User: The target is a SnoaL-like protein from Promicromonospora, and the binder is a 74-residue minibinder.

Target sequence: MHAGGTVQVRAESAVRVAVVELLAARVAGASPGELAPRFGAGVDLGLAGVGLLGEALAVEHIDLDTIRAEGDRAVATGTGRARVRATGVALVGEFALDVAVGPDGLINRYDVLEDRWTAAGPE

Starting binder: MKASDFFESEEDFEEAKAEGRENLKKMSDPKAKLEYAFEFENLLVRIMMTAKSPEEAKSRTKKFLEEMEERINQ

Predicted starting complex, target first:
């Protein structure tokens, strides 16, 4: 039983919700401390190249193009826009994430499968 | 462009990420893991903005990984 909001459960699994909420929190500027409650203690955390987790970037927008969920895992793809805080340089790019949740609903795997970011100049 | 474009090869970049992932597996606190991941991404942004050579990028990344390993072992 999932009290409240259960009408959407078949269309939005726990892992889909976890991905969407994590990325929304990042666009809102969440710190590591604010993000930590979303993750399980033993999370298998992959490192990213550029953009999604770093505080050096102000993440301005994320568009999720697809989320393909199977059971407790999802692969999410999308595009993003960010700005290097120190220089003002704008970055745009594409990413793919592999995310899983555990039985407690917390993220226990977060892996960046792809991140391709382009610096955009004034030209 | 990708962060890996500033390294001598994608293999060098993937090795650095793999070493960092192994360091993260030694930790149990999700907040600390996230702080590590944030610091790594911050380093990569700085490398993209300031590194003068792939050798510098590799050196700065290895120093970061060594310092992180030292923190974990304390």
């Amino acid at each position: 039983m999932h009290a409240g909001g259960t009408v959407q459960v078949r269309a939005e699994s726990a892992v889909r919700v976890a991905v969407v909420e994590l990325l929304a929190a990042r666009v809102a500027g969440a710190s590591p401390g604010e993000l930590a409650p979303r993750f399980g203690a033993g999370v298998d955390l992959g490192l990213a190249g550029v953009g999604l987790l770093g505080e050096a970037l102000a993440v301005e927008h994320i568009d999720l193009d697809t989320i393909r969920a199977e059971g407790d895992r999802a692969v999410a793809t999308g595009t993003g826009r960010a700005r290097v805080r120190a220089t003002g340089v704008a970055l745009v790019g594409e990413f793919a994430l592999d995310v899983a949740v555990g039985p407690d609903g917390l993220i226990n795997r977060y892996d960046v499968l792809e991140d391709r970011w382009t610096a955009a100049g004034p030209e | 462009m990708k962060a890996s474009d500033f390294f001598e090869s994608e293999e060098d970049f993937e090795e650095a990420k793999a070493e960092g992932r192994e360091n993260l597996k030694k930790m149990s606190d999700p907040k600390a893991k996230l702080e590590y991941a944030f610091e790594f991404e911050n380093l990569l942004v700085r490398i993209m903005m300031t590194a003068k050579s792939p050798e510098e990028a590799k050196s700065r990344t290895k120093k970061f990984l060594e310092e992180m390993e030292e923190r974990i072992n304390q």

What is the site like?

Advisor: It centres on a glycine-rich target loop, roughly Phe39 to Ala56, which offers backbone groups and nonpolar side chains beside a short helix. The binder meets it mainly with two helices. All structures and outcomes here are computed predictions, not measurements. Each variant is built on and compared with the template, meaning the best design so far.

User: Binder Glu41, in helix 2, touches target Ala48 and Leu53 and hydrogen-bonds to the backbone of Leu53 and Gly54. Glu41Ser: keep or toss?

Advisor: Keep; predicted binding improves, and this becomes the template. Serine hydrogen-bonds to the target backbone at Gly49, Val50 and Leu53, while binder Ser28 gains a backbone bond with target Gly42. The short hydroxyl side chain may let the loop settle closer.

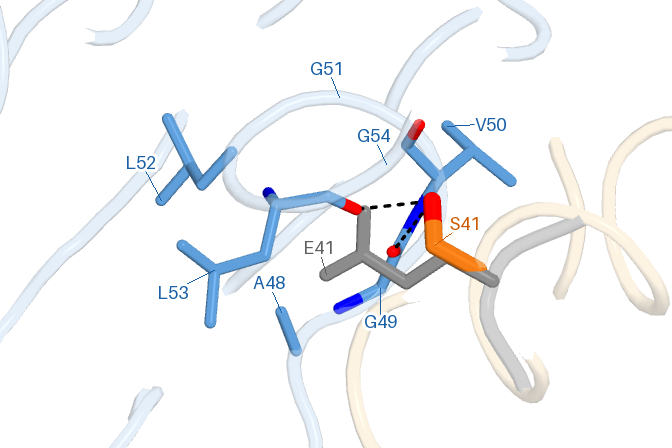
Glu41Ser beside target Ala48 to Gly54, with the old side chain gray, the new one orange and target residues blue. In every panel, a dashed line is a polar contact in that particular model; the text goes by what most predictions agree on, which may be fewer bonds.

User: Binder Arg21, in helix 1, forms salt bridges with target Asp44 and Asp111. What is the expected effect of Arg21Asn?

Advisor: Essentially none is expected, so the template stays. Asparagine keeps a contact with target Gly46 and hydrogen-bonds to the Leu47 backbone. That bond, plus relief from repulsion by target Arg109, may offset the lost salt bridges.

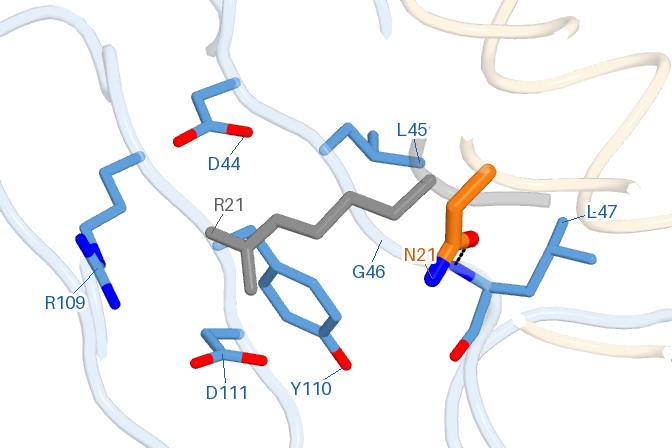
Arg21Asn near target Asp44, Gly46, Leu47, Arg109 and Asp111.

User: Tell me whether Met1Phe/Lys2Ala/Lys33Ile/Phe40Met affects binding. The binder's first two residues lie by target Arg116 to Ala119. In helix 2, Lys33 bonds to the target Val43 backbone and Phe40 rests on target Leu47.

Advisor: It seems to: predicted binding weakens sharply, and no reliable pose emerges. Losing the lysine's hydrogen bond or the aromatic packing could be responsible, but the four changes cannot be separated.

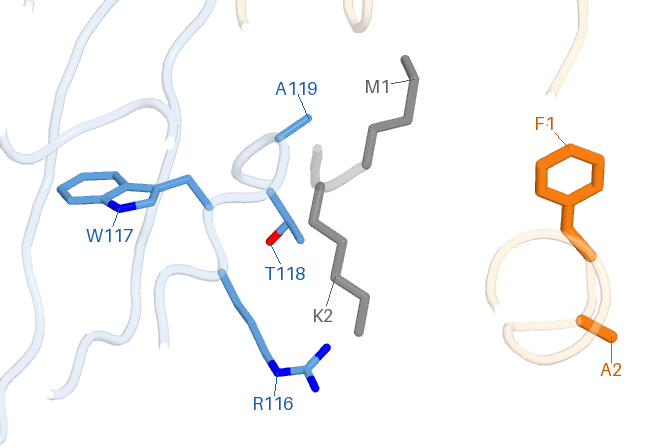
Met1Phe/Lys2Ala laid onto the template's pose, by target Arg116 to Ala119.

User: Binder Pro30, at the start of helix 2, sits against target Phe39 and Ala41. Does the Pro30Phe variant bind less or more avidly than the template?

Advisor: Far less avidly, by prediction. The binder has no dependable placement, so new contacts are unknown. Proline is compact and suits the start of a helix; a phenyl ring probably needs more room than this spot allows.

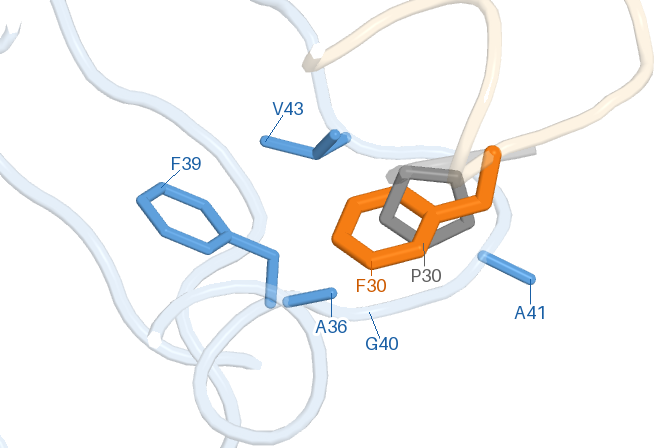
Pro30Phe near target Ala36, Phe39 and Ala41.

User: Does Arg21Tyr/Phe38Asp strengthen, weaken or preserve binding? It replaces the salt-bridging arginine and binder Phe38, which reaches from helix 2 across target Pro32, Leu35 and Leu53 to Glu55.

Advisor: Weakens it greatly, by this estimate, leaving no trustworthy pose. Aspartate would put a negative charge on a largely nonpolar patch near target Glu55, a plausible cause, though the tyrosine may contribute.

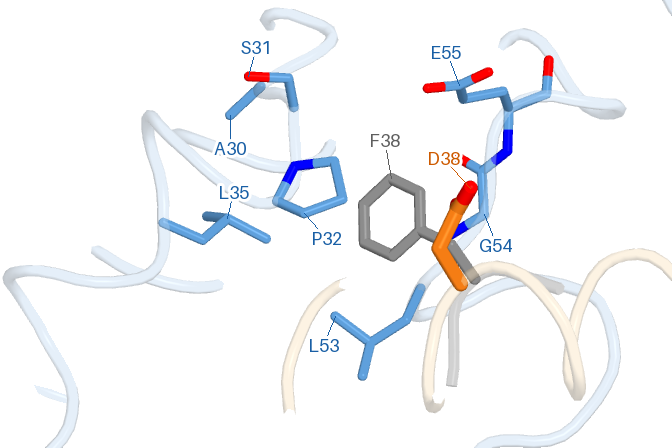
Phe38Asp overlaid on the template's pose, near target Pro32, Leu35, Leu53 and Glu55.

User: In binder helix 1, Glu10 has no steady partner, while Lys17 and Lys25 only graze the target. In helix 2, Val45 meets target Val50, Ala56 and Leu57. Does Glu10Arg/Lys17Arg/Lys25Asn/Val45Glu make the binder less effective?

Advisor: Yes, much less effective in the prediction, with no settled pose. Burying glutamate among the valine's nonpolar neighbours is the likeliest problem, although this variant does not isolate it.

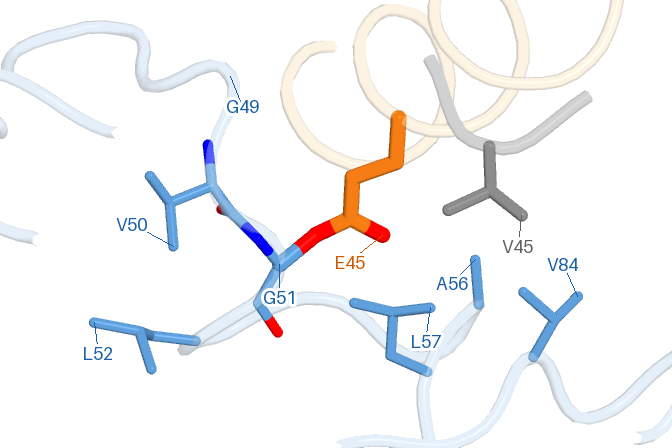
Val45Glu among target Val50, Ala56, Leu57 and Val84.

User: Along binder helix 2, Phe40 touches target Leu47, Ser41 bonds to the loop backbone, Leu44 covers target Gly49 and Val50, and Arg46 has no steady contact. Phe40Trp/Ser41Glu/Leu44Ile/Arg46His: keep or toss?

Advisor: Keep; modelled binding improves, and all four changes enter the template. Trp40 retains the contact with target Leu47 and adds a hydrogen bond to the Ala48 backbone. Binder Glu41 bonds to the target backbone from Leu52 to Gly54, Ile44 touches target Gly49, and His46 finds no steady partner. Binder Phe13 and Lys17 also gain contacts with the loop. Since serine earlier beat glutamate, the better residue at position 41 may depend on its neighbours, or the other changes may outweigh its cost.

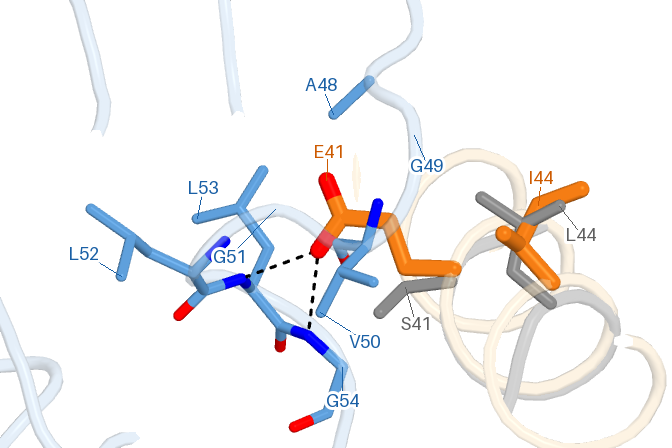
Ser41Glu/Leu44Ile along target Ala48 to Gly54.

User: Binder Phe38 covers the patch around target Pro32 and Leu53, and Met49, further along helix 2, touches target Val89. What effect should Phe38Tyr/Met49Tyr have?

Advisor: It is expected to have about none, so the template stands. Tyr38 keeps most of the packing and bonds to the target Ala30 backbone, while Tyr49 meets target Val84. The new contacts apparently just balance what is given up.

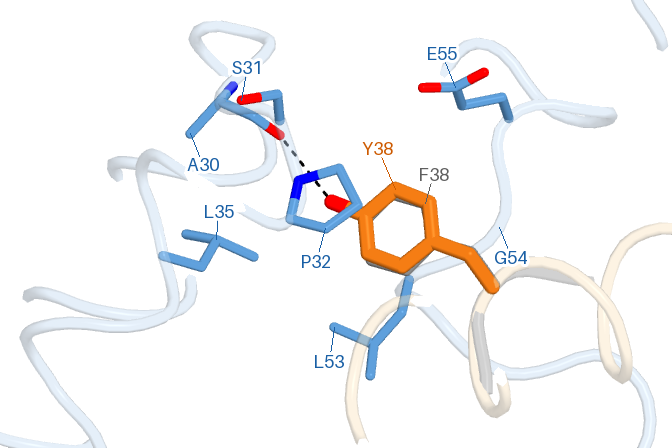
Phe38Tyr near target Ala30, Pro32, Leu35 and Leu53.

User: Binder Trp40 lies on target Leu47 and bonds to the Ala48 backbone. Tell me whether Trp40Ile affects binding.

Advisor: It appears to: computed binding falls steeply, and the pose becomes uncertain. Isoleucine offers neither a broad ring nor a side-chain hydrogen-bond donor. Since phenylalanine also supports a pose here, aromatic shape probably matters beyond simply being nonpolar.

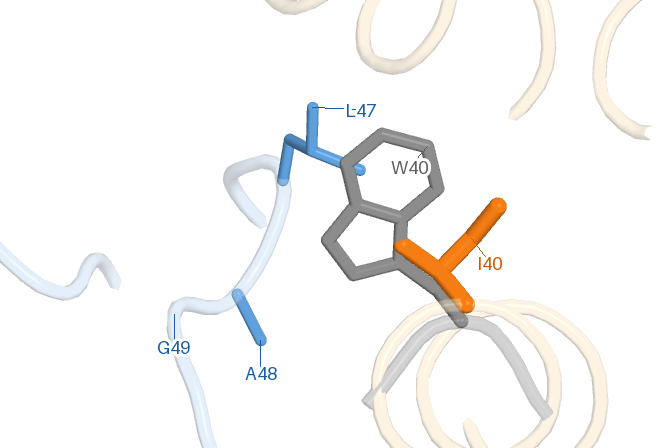
Trp40Ile beside target Leu47, Ala48 and Gly49.

User: Arg21Pro/Lys25Gln/Lys33Thr/Phe38Arg replaces the binder's salt-bridging arginine, a lysine brushing target Asp44, the lysine bonded to target Val43, and the ring over target Leu35 and Leu53. Does it bind less or more avidly?

Advisor: Much less avidly, as modelled, and without a credible pose. Proline could disrupt helix 1, threonine may fall short of the target backbone, and arginine brings charge to a nonpolar patch. Any of these might contribute.

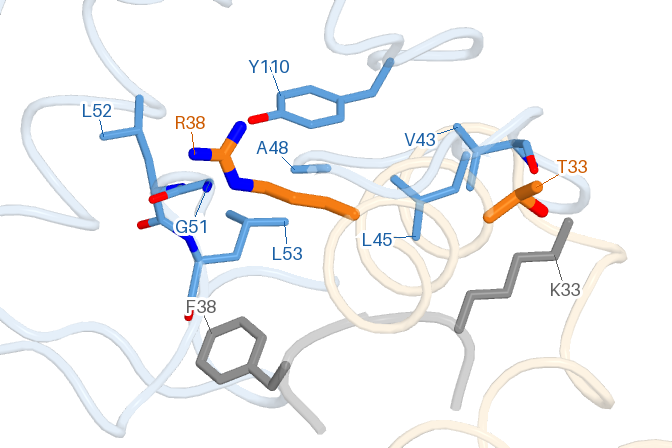
Phe38Arg/Lys33Thr laid onto the template's pose, with target Val43, Leu45 and Leu53.

User: Binder Ala37, in helix 2, lightly touches target Leu45, Leu47 and Leu53. What is your best estimate: does Ala37Trp strengthen, weaken or preserve binding?

Advisor: Weakens it severely, by this estimate. Tryptophan bonds to the target Gly46 backbone and contacts Leu47, Leu53 and Tyr110, yet binder Lys17, Ser28 and Pro30 each lose a contact. The large ring probably acts as a wedge, gaining local packing at the expense of the wider fit.

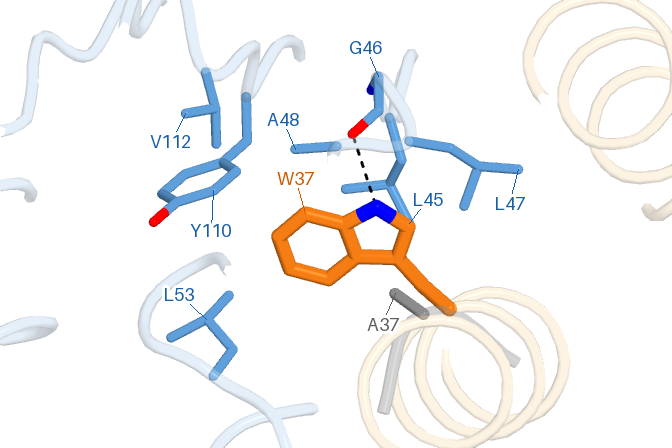
Ala37Trp among target Leu45, Gly46, Leu47, Leu53 and Tyr110.

User: In binder helix 2, Glu35 touches target Pro32, and Glu41 bonds to the target backbone at Leu52 to Gly54. Does Glu35Arg/Glu41Lys render the binder less effective?

Advisor: Yes, far less effective by prediction, with no clear docking arrangement. Backbone NH groups can donate hydrogen bonds to glutamate or serine but not to a charged lysine side chain. That may explain it, though the other charge reversal could matter too.

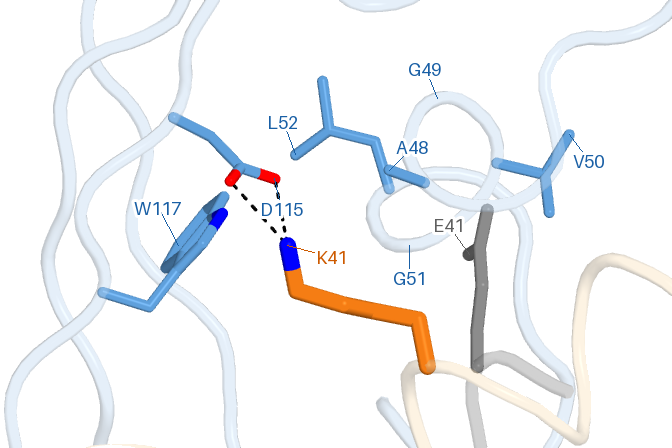
Glu41Lys with target Ala48 to Leu52, Asp115 and Trp117.

User: Binder Arg21 still pairs with target Asp44 and Asp111. Arg21Val: keep or toss, binding-wise?

Advisor: Either. Predicted binding is about the same, and the template retains arginine. Valine nestles against target Gly46 and Leu47. Together with the asparagine result, this suggests the salt bridges bring little net benefit.

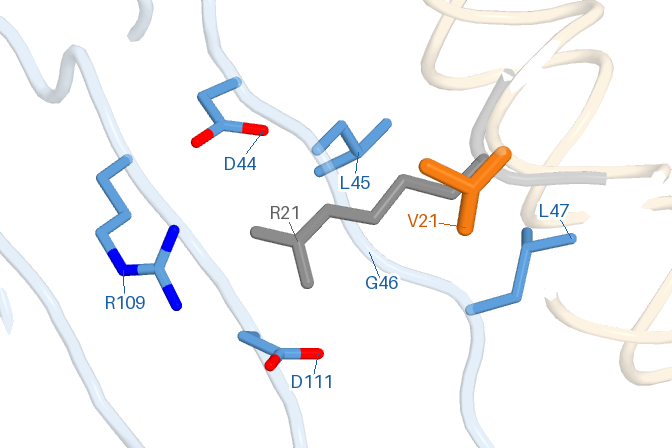
Arg21Val near target Asp44, Gly46, Leu47 and Asp111.

User: Ala3, in the binder's opening loop, touches target Gly49. Binder Leu34, in helix 2, fits among target Pro32, Leu35, Ala36 and Phe39. What is the expected effect of Ala3Arg/Leu34Trp?

Advisor: It is expected to diminish binding greatly, and the binder cannot be placed reliably. Tryptophan may overfill the leucine's niche, but an effect of the arginine cannot be excluded.

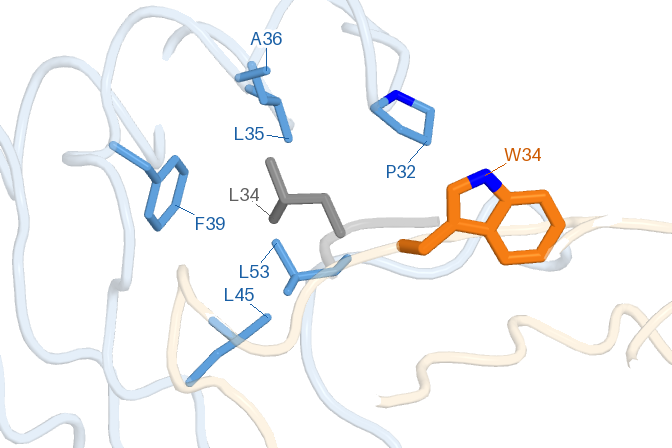
Leu34Trp superimposed on the template's pose, by target Pro32, Leu35, Ala36 and Phe39.

User: Binder Lys33 bonds to the target Val43 backbone, and binder Val45 contacts target Leu57. Tell me whether Lys33Phe/Val45Tyr alters binding.

Advisor: It seems to: modelled binding is far weaker, and no convincing complex forms. Phenylalanine cannot make the lysine's hydrogen bond, and tyrosine may crowd the valine's space. Neither change is examined alone.

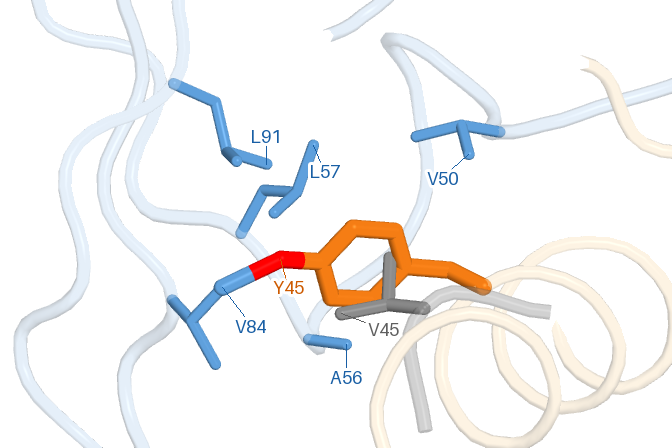
Val45Tyr near target Val50, Ala56, Leu57 and Val84.

User: Binder Ala3 and Ile44 both touch target Gly49. Does the Ala3Leu/Ile44Leu variant bind less or more avidly than the template?

Advisor: Less avidly, according to the prediction. Both leucines contact target Gly49, and Leu3 also reaches target Val50, but binder Phe13 and Lys17 lose their contacts with the loop. Either change might nudge helix 1 away from it.

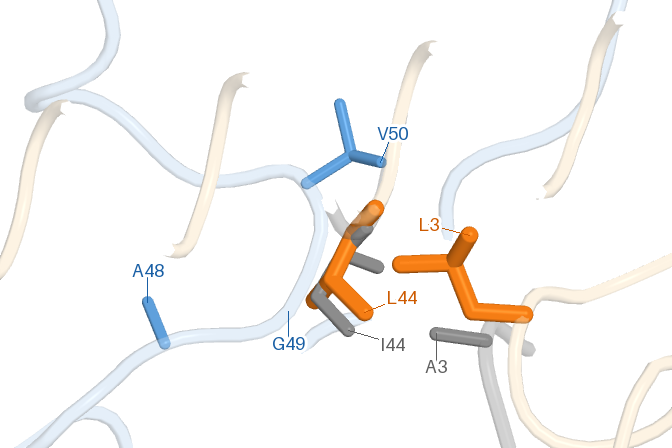
Ala3Leu/Ile44Leu beside target Ala48, Gly49 and Val50.

User: Binder Phe38 spans the patch from target Pro32 to Glu55, and Asn42, one helical turn on, bonds to the backbone of target Glu55 and Ala56. Does Phe38Thr/Asn42Asp strengthen, weaken or preserve binding?

Advisor: Strengthens it, by this estimate, and both changes join the template. Thr38 still touches target Pro32, Leu53 and Gly54. Asp42 keeps the backbone bonds and now lies against target Gly54 to Ala56, although binder Leu34 and Glu35 lose touch with target Pro32. A carboxylate may accept backbone hydrogen bonds more strongly, and the smaller threonine may let it approach, but neither earns the credit alone.

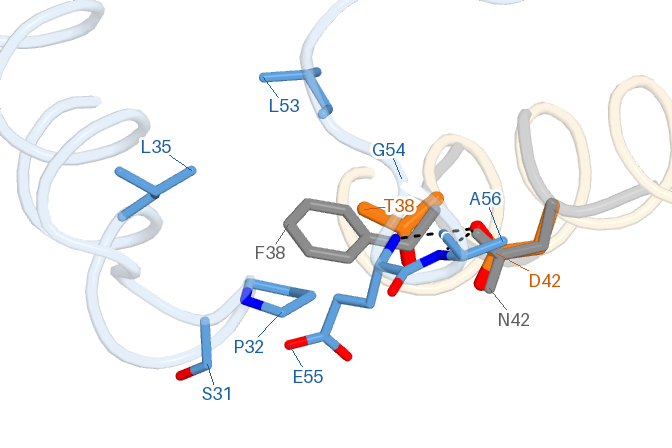
Phe38Thr/Asn42Asp near target Pro32 and Leu53 to Ala56.

User: Which design comes out best overall?

Advisor: That last template, which is predicted to bind far better than the start. It carries Phe38Thr/Phe40Trp/Asn42Asp/Leu44Ile/Arg46His, with position 41 back at its original glutamate.

Final binder: MKASDFFESEEDFEEAKAEGRENLKKMSDPKAKLEYATEWEDLIVHIMMTAKSPEEAKSRTKKFLEEMEERINQ

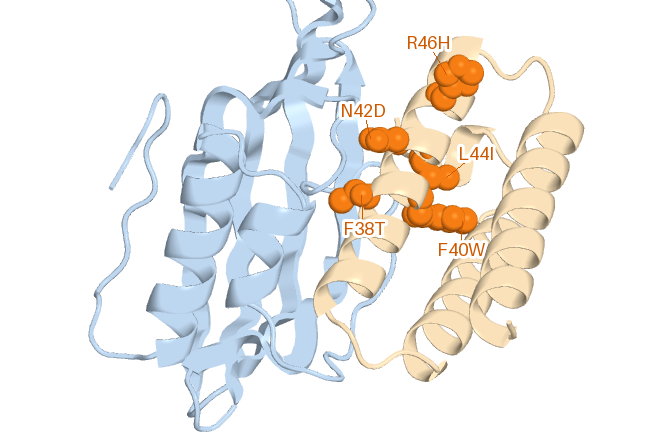
The whole final complex, with the target pale blue, the binder pale orange and side chains that differ from the start as orange spheres.

User: What does this target want from a binder?

Advisor: The predictions favor a helix 2 that hydrogen-bonds to the backbone of the target's glycine-rich loop. On the binder, that means an acceptor at 41, either glutamate or serine, and another at 42, where the best design has aspartate together with Thr38. Position 40 suits an aromatic ring over target Leu47, with tryptophan adding a backbone bond. Binder Lys33 also seems worth retaining, although it is only ever replaced alongside other changes.

Around these bonds, the predictions favor modestly sized nonpolar binder residues: Pro30, Leu34, Ala37, Ile44 and Val45. Position 38 accommodates phenylalanine, tyrosine or threonine, and position 21 does about equally well with arginine, asparagine or valine.

The clearest things to avoid are bulky rings at 30 or 37 and isoleucine in place of the ring at 40. Combined variants also argue, less directly, against charge at 38 or 45, lysine at 41, large aromatics at 34 or 45, and proline within helix 1.